The target is the redox-sensing transcriptional repressor Rex from Moorella.

Target sequence: MRWATIPFRIKIPRSTIERLPLYYRCLNLIEDHGVEEINSQVLGVRVGVDPSVIRKDLAWFGELGKRGVGYNVTYLKEAIGRILGLDKEWPMILVGAGKLGSALAEHNRKYGQHFHIVGVFDRDPEKVSRLVGGQQVSPMQAMPGVIKEHDVKLAILAVPAEEAQRVALEMVKCGIRGILSYAPITLSVPEGVMVYNADYNLDLQRLAYYISNDDKLIGDKG

Starting binder, the first reference: GEEEKERRKREIILEMFFEMNRLVFTNMNLTDQQEDNLADDAFSIYFDDSLTPDQKFERIYQEFRSFIEENADNPEELLAELDRIRKKYKKLMQ

A model of the two together, with the target as the first chain:
């Protein structure tokens, strides 16, 4: 009986789900270089994950490889892509057309792949009608209509910290279920809404910890 | 051939694991750490190349049995259901 064809609910560890994008990205790169097969040892080196962890992660989704041979790169990539919902297109909105929001929109226009900004919104009338990532910036009042028209569930939040909570609740009220937030605050959202923080200062703080503790950095003592 | 038989047994063992894991997940109030530890222990057995498929089957069952005995408030009903699952998949192993 194949695992992927059963509507049977299985609880998969959060950490397993969060590693899948790393595997997917690596497999895309390897496929682009013409590699046809990979084992968990090689994949593990490339993504910084123990091979036994990779095998356990992938076992949650059934027998995806051949014992002693490894995984077909294209097949595994496509299987993980389906698990991640990347076999469909994801319309998104962006709220906040400041410098950061505009850069995110331009990057998405060129490299967004499965994720497409279909609306850009800002409260500042000075920004309305500007082109940002190939989209005319719309006033906030147009947001509910765009969300409904495109059945948008994902949003990027790039407004200042003092506006972020209120805008997030407006998004959720309109049907947004996932928010990638660049605002440097913790959002309070209803149950069933996912928020991921993309505040790069948090990553800088983590790096500062490791630099301040030199004997834990790879190669710093060499 | 014999390679196909062994692969089929590994698939049966994995399906047994998922059903036993669901039994525990839906009927016991566990921390995420407890759930992860149980799965890690079971997968360590599943991937142990020194064990035959029949040995893997029995040892994974024993991991779930011991876990229920140690952690369930009322293990008797869960153990009965675990044994029903074991019997179901044991027939498939043959």
């Amino acid at each position: 009986m194949r695992w992927a064809t059963i509507p049977f609910r299985i609880k998969i560890p959060r950490s397993t789900i969060e590693r899948l994008p790393l595997y997917y990205r690596c497999l895309n790169l390897i496929e682009d270089h013409g590699v046809e097969e990979i084992n968990s040892q090689v994949l593990g080196v490339r993504v910084g994950v123990d091979p036994s962890v990779i095998r356990k992660d992938l076992a949650w989704f059934g027998e995806l490889g051949k014992r002693g041979v490894g995984y077909n790169v294209t097949y595994l990539k496509e299987a993980i892509g389906r698990i991640l919902g990347l076999d469909k297109e994801w319309p998104m909105i962006l709220v906040g057309a400041g410098k950061l929001g505009s850069a995110l929109a331009e990057h998405n226009r060129k490299y967004g792949q499965h994720f497409h900004i279909v609306g850009v919104f800002d409260r500042d009338p000075e920004k309305v009608s500007r082109l940002v990532g190939g989209q005319q910036v719309s006033p906030m009042q147009a947001m509910p209509g765009v969300i409904k028209e495109h059945d948008v569930k994902l949003a990027i939040l790039a407004v200042p910290a003092e506006e972020a909570q209120r805008v997030a609740l407006e998004m959720v009220k309109c049907g947004i279920r996932g928010i990638l937030s660049y605002a440097p605050i913790t959002l309070s959202v209803p149950e069933g809404v996912m928020v991921y923080n993309a505040d790069y200062n948090l990553d800088l703080q983590r790096l500062a910890y490791y630099i301040s503790n030199d004997d834990k950095l790879i190669g710093d003592k060499g | 051939g014999e390679e196909e038989k062994e692969r089929r047994k590994r698939e049966i063992i994995l399906e047994m694991f998922f059903e036993m894991n669901r039994l525990v997940f839906t009927n016991m109030n566990l921390t995420d750490q407890q759930e992860d530890n149980l799965a890690d222990d079971a997968f360590s057995i599943y991937f142990d190349d020194s064990l035959t498929p029949d040995q893997k089957f029995e040892r994974i069952y024993q991991e779930f049995r011991s876990f229920i005995e140690e952690n369930a408030d009322n293990p008797e009903e869960l153990l009965a259901e675990l044994d029903r699952i074991r019997k179901k998949y044991k027939k498939l192993m043959q």

All structures and outcomes here are predicted by computer, and none has been checked by experiment.

Q: Binder Phe43, in helix 2, rests against target Lys56, Ala59 and Trp60. If Phe43Leu is the only difference from the reference, does predicted binding remain the same?

A: No, it decreases, and the swap is dropped. The mutant cannot be placed reliably on Rex. Perhaps this interface has too little support elsewhere to tolerate losing the ring.

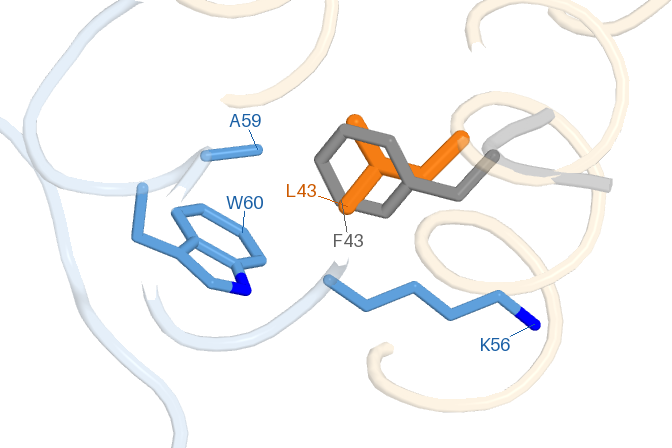
Phe43Leu is shown with the old side chain in gray, the new one in orange, and target Lys56, Ala59 and Trp60 in blue. Only one of the repeated predictions is pictured each time, with dashes for its possible hydrogen bonds; a bond that most other predictions lack is treated as absent in the text.

Q: Binder Leu14, in helix 1, just grazes target Ala59 and Gly62. After Leu14Met, does predicted binding go down?

A: Yes, it goes down, so leucine stays. No dependable bound structure emerges. Branched leucine may fit beside these small target residues better than the longer, more flexible methionine.

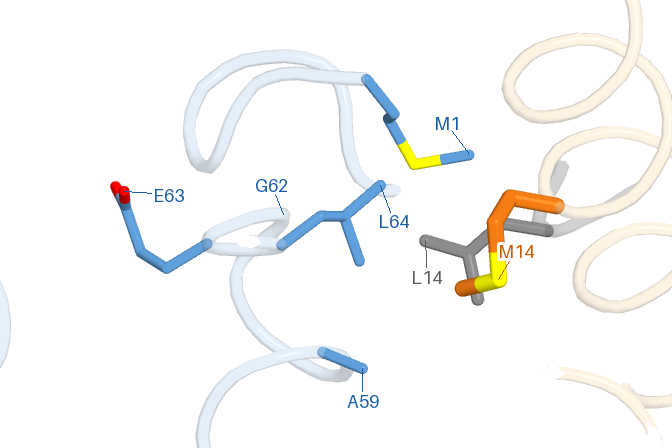
Leu14Met is shown with target Met1, Ala59, Gly62, Glu63 and Leu64.

Q: Binder Phe25, in helix 1, leans on target Lys11. Does Phe25Thr disrupt the modelled association?

A: No, association is predicted to improve, and this mutant becomes the reference. Threonine makes no lasting target contact, and binder Arg22 leaves target Phe8. However, binder Arg7 gains a hydrogen bond to the backbone of target Glu63, while binder Arg10 and Asp40 form salt bridges with target Glu63 and Lys56, respectively. Removing the bulky ring may let these polar groups settle against their partners.

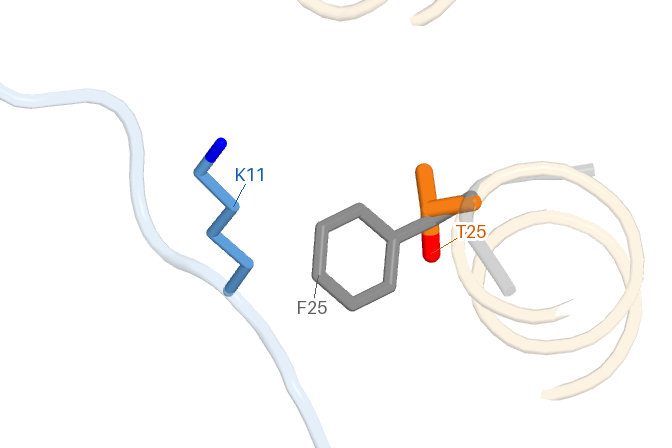
Phe25Thr is shown beside target Lys11.

Q: Binder Phe47, in helix 2, lies against target Arg55, Lys56 and Ala59. With Phe47Leu as the only change, does predicted binding hold steady?

A: No, it falls sharply, and phenylalanine stays. The mutant's placement is uncertain. The broad ring probably covers the alanine and the hydrocarbon stems of the charged residues in a way leucine cannot.

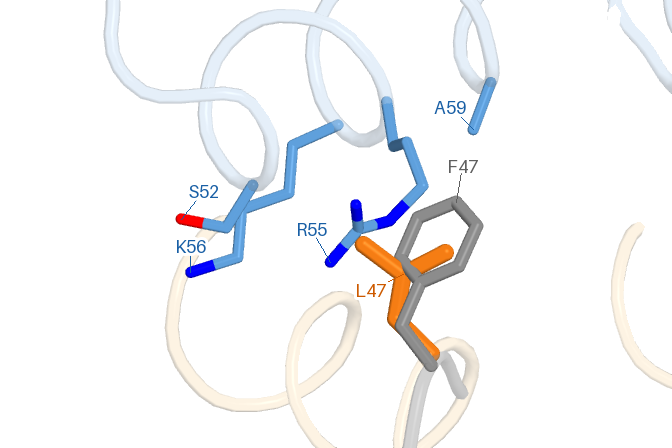
Phe47Leu is overlaid on the reference pose, with target Ser52, Arg55, Lys56 and Ala59.

Q: Binder Phe43 still touches target Lys56, Ala59 and Trp60 in the reference carrying Thr25. After Phe43Leu in this background, does predicted binding drop?

A: No, it stays about level, and the reference is unchanged. Leucine reaches target Lys56 and Trp60 but not Ala59, and binder Asp32 loses its salt bridge to target Lys11. The polar contacts that came with Thr25 may make the ring dispensable.

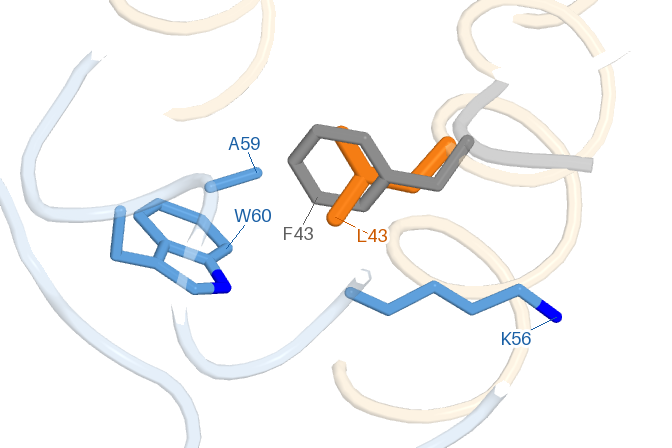
Phe43Leu is shown with target Lys56, Ala59 and Trp60.

Q: Binder Asp40, in helix 2, sits against target Lys56 and forms a salt bridge with it. Does Asp40Tyr disrupt the predicted association?

A: Yes, severely, so aspartate stays. The mutant has no reliable bound arrangement. Tyrosine removes the negative charge and adds bulk, and either could spoil the fit against the lysine.

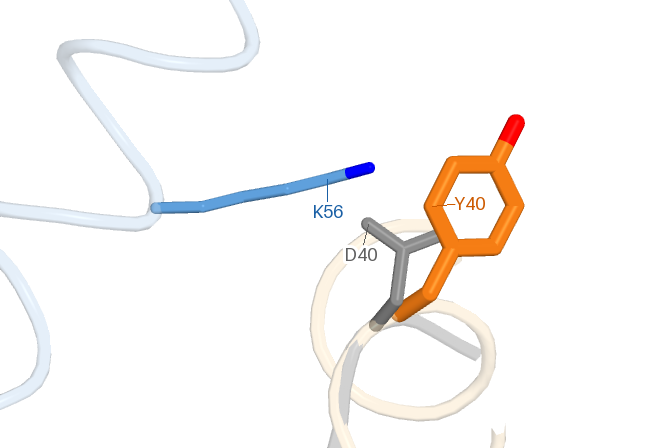
Asp40Tyr is overlaid on the reference pose beside target Lys56.

Q: Binder Phe17, in helix 1, touches target Trp60. If Phe17Ile is the sole difference, does predicted binding remain the same?

A: Yes, roughly, and the swap is not kept. Isoleucine has no persistent target contact. Binder Ala39 leaves target Trp60, and binder Asp32 trades its bridge to target Lys11 for packing against Arg14. Meanwhile, binder Phe18 reaches target Ala59, and binder Asn21 hydrogen-bonds to the backbone of target Lys11. These gains plausibly offset the losses.

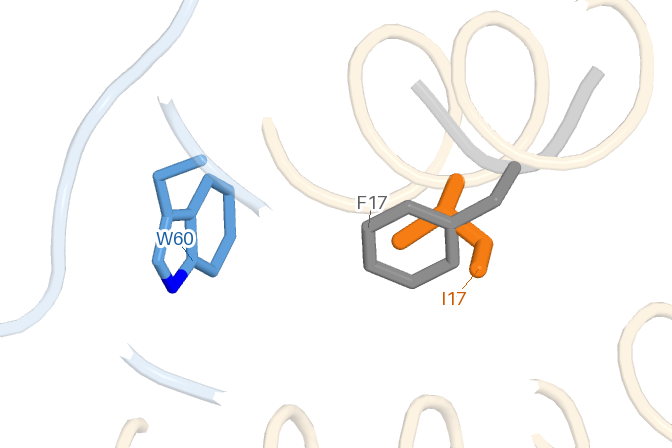
Phe17Ile is shown beside target Trp60.

Q: Binder Asp32, in helix 2, forms a salt bridge with target Lys11. After Asp32Glu, does computed binding go down?

A: No, it stays about level, and aspartate is retained. Glutamate keeps the charge but finds no steady partner, and binder Arg22 loses its packing against target Arg9. This particular salt bridge seems to contribute little.

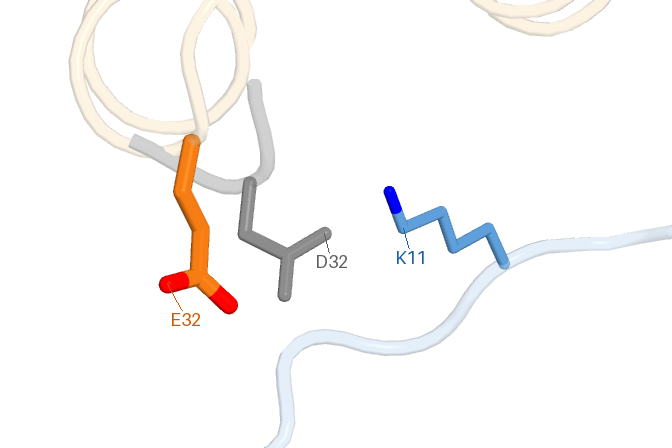
Asp32Glu is shown beside target Lys11.

Q: Binder Asp49, in a loop, makes a salt bridge with target Arg67. Does Asp49Leu disrupt the modelled association?

A: Yes, greatly, and the swap is discarded. The complex cannot be modelled with confidence. Losing the charge pair is one likely cause, though a greasy side chain might also unsettle the loop.

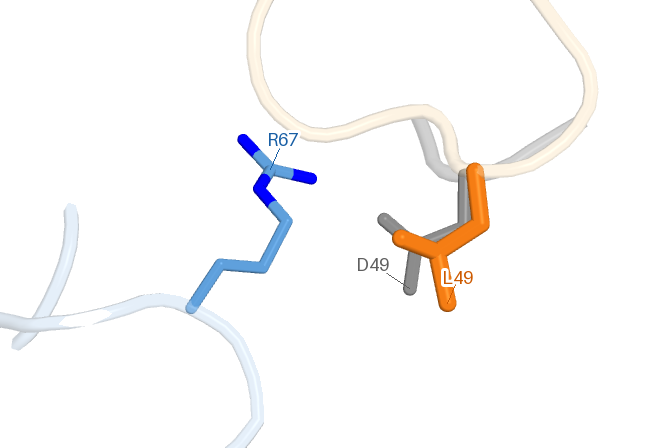
Asp49Leu is shown beside target Arg67.

Q: Binder Phe43 contacts target Lys56, Ala59 and Trp60 from helix 2. With only Phe43Met separating mutant and reference, is predicted binding the same?

A: Yes, about the same, so the reference stands. Methionine touches the same target residues, while binder Asp32 switches its salt bridge from target Lys11 to Arg14. A flexible hydrophobic chain can apparently stand in for the ring here.

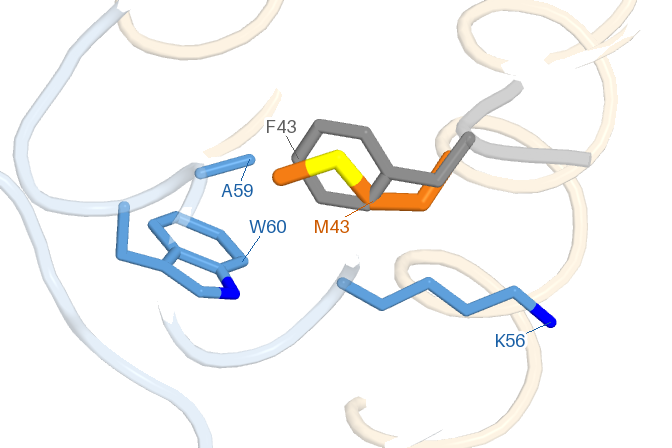
Phe43Met is shown with target Lys56, Ala59 and Trp60.

Q: Binder Arg22, in helix 1, lies against target Arg9, bringing positive charges close together. After Arg22Tyr, does predicted binding go down?

A: No, it goes up instead, and Tyr22 joins Thr25 in the reference. Tyrosine rests on target Arg9 and Ile10, and the binder shifts position. Binder Asp36 gains a hydrogen bond to target Ser15, while binder Asp32 loses its bridge to target Lys11. The benefit probably comes from replacing charge repulsion with broader packing.

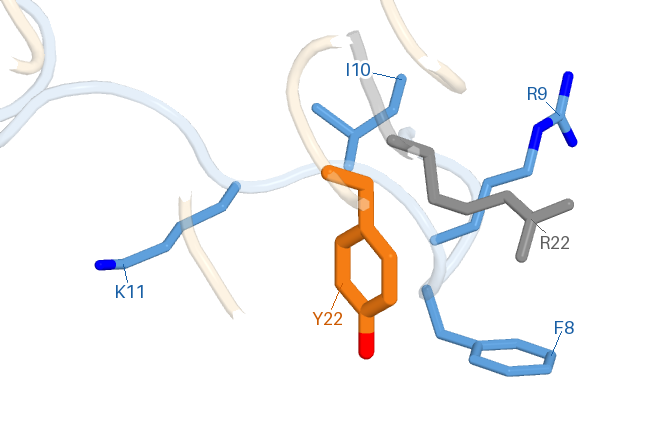
Arg22Tyr is shown with target Phe8, Arg9, Ile10 and Lys11.

Q: Binder Arg7, in helix 1, hydrogen-bonds to the backbone of target Glu63. Does Arg7Val disrupt the predicted association?

A: No, it is essentially unaffected, and arginine stays. Valine makes no lasting contact with Rex, which suggests that the hydrogen bond is worth little.

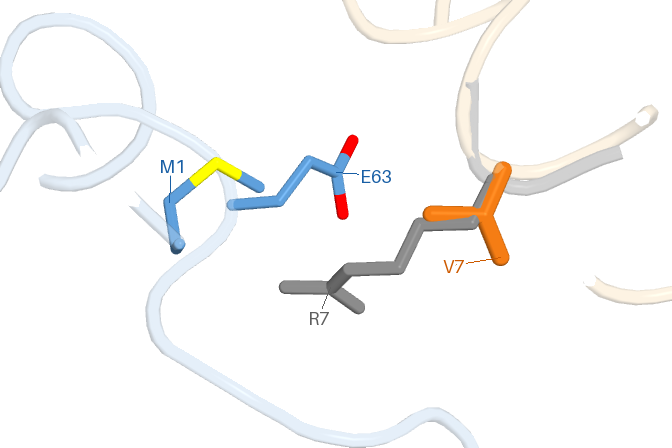
Arg7Val is shown with target Met1 and Glu63.

Q: Binder Tyr22, in helix 1, covers target Arg9 and Ile10. If Tyr22Gln is the only change, does predicted binding remain the same?

A: No, it decreases, so tyrosine stays. Glutamine has no steady target partner, and binder Asp36 loses its hydrogen bond to target Ser15, although binder Arg7 gains one to the backbone of target Gly65. Since glutamine is also neutral, tyrosine seems to offer useful packing beyond simply avoiding repulsion.

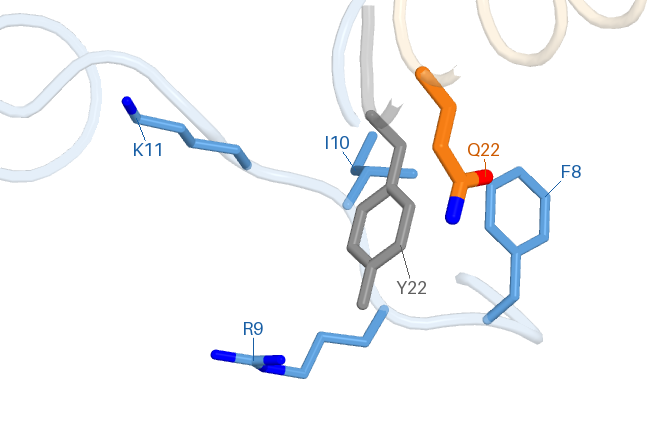
Tyr22Gln is shown with target Phe8, Arg9, Ile10 and Lys11.

Q: Binder Arg7 reaches from helix 1 to hydrogen-bond with the backbone of target Glu63. After Arg7His, does modelled binding fall?

A: No, it stays about level, and the reference is retained. Histidine lies against target Glu63 without that hydrogen bond. Together with the valine result, this suggests a tolerant position.

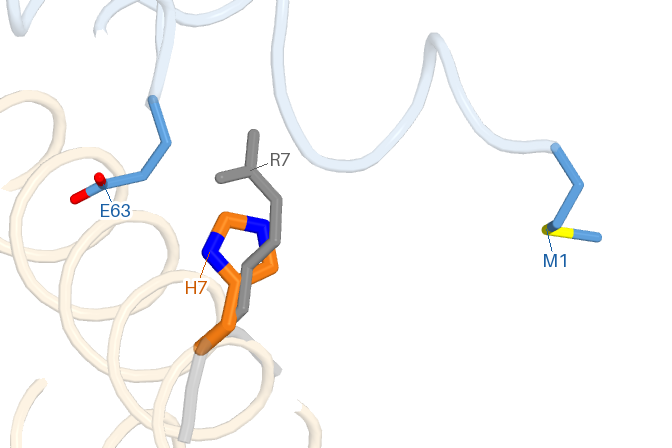
Arg7His is shown with target Met1 and Glu63.

Q: In the reference carrying Tyr22 and Thr25, binder Phe43 touches target Lys56, Ala59 and Trp60. Does Phe43Leu disrupt the predicted association here?

A: No, association is predicted to strengthen, and this mutant becomes the reference. Leucine touches only target Lys56. Binder Glu11 gains packing against target Glu63, while binder Ala39 leaves target Trp60. These contacts do not readily explain the gain, though a smaller side chain may suit the shifted position that came with Tyr22.

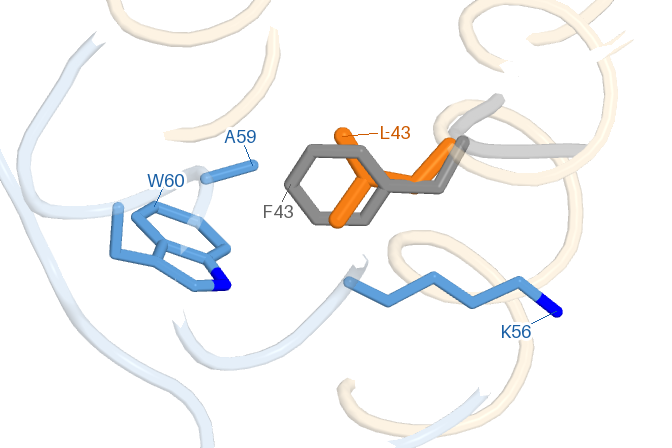
Phe43Leu is shown with target Lys56, Ala59 and Trp60.

The best design overall carries Arg22Tyr, Phe25Thr and Phe43Leu. It is predicted to bind far better than the starting binder, and its interface is modelled with confidence.

Final sequence: GEEEKERRKREIILEMFFEMNYLVTTNMNLTDQQEDNLADDALSIYFDDSLTPDQKFERIYQEFRSFIEENADNPEELLAELDRIRKKYKKLMQ

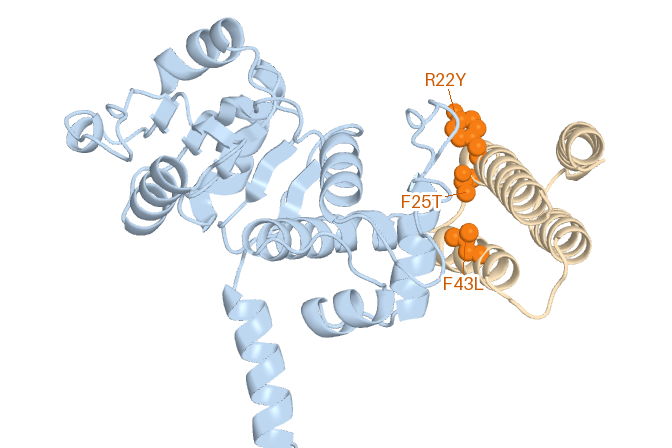
The final complex shows the target in pale blue and the binder in pale orange, with side chains that differ from the start as orange spheres.

Against Rex, the predictions favor hydrophobic packing supported by complementary charges. The strongest preferences on the binder are an aromatic ring at 47, over target Arg55, Lys56 and Ala59, and aspartate at 40, facing target Lys56. Aspartate is also strongly preferred to leucine at binder position 49, although its bridge to target Arg67 is not among the final contacts.

In binder helix 1, the predictions favor leucine over methionine at 14, tyrosine at 22 against target Arg9 and Ile10, and small threonine over phenylalanine at 25. Binder Phe18 on target Ile10 and Trp60, and the salt bridges from binder Arg10 and Glu35 to target Glu63 and Lys11, also belong to the modelled interface, but no swap tests them. Binder positions 7, 17 and 32 tolerate the alternatives tried. Position 43 depends on its surroundings, with leucine favored only once Thr25 and Tyr22 are both present.

The predictions argue against trading the binder's acids at 40 and 49 for bulky uncharged residues, giving up its rings at 22 and 47, or placing a positive charge beside target Arg9.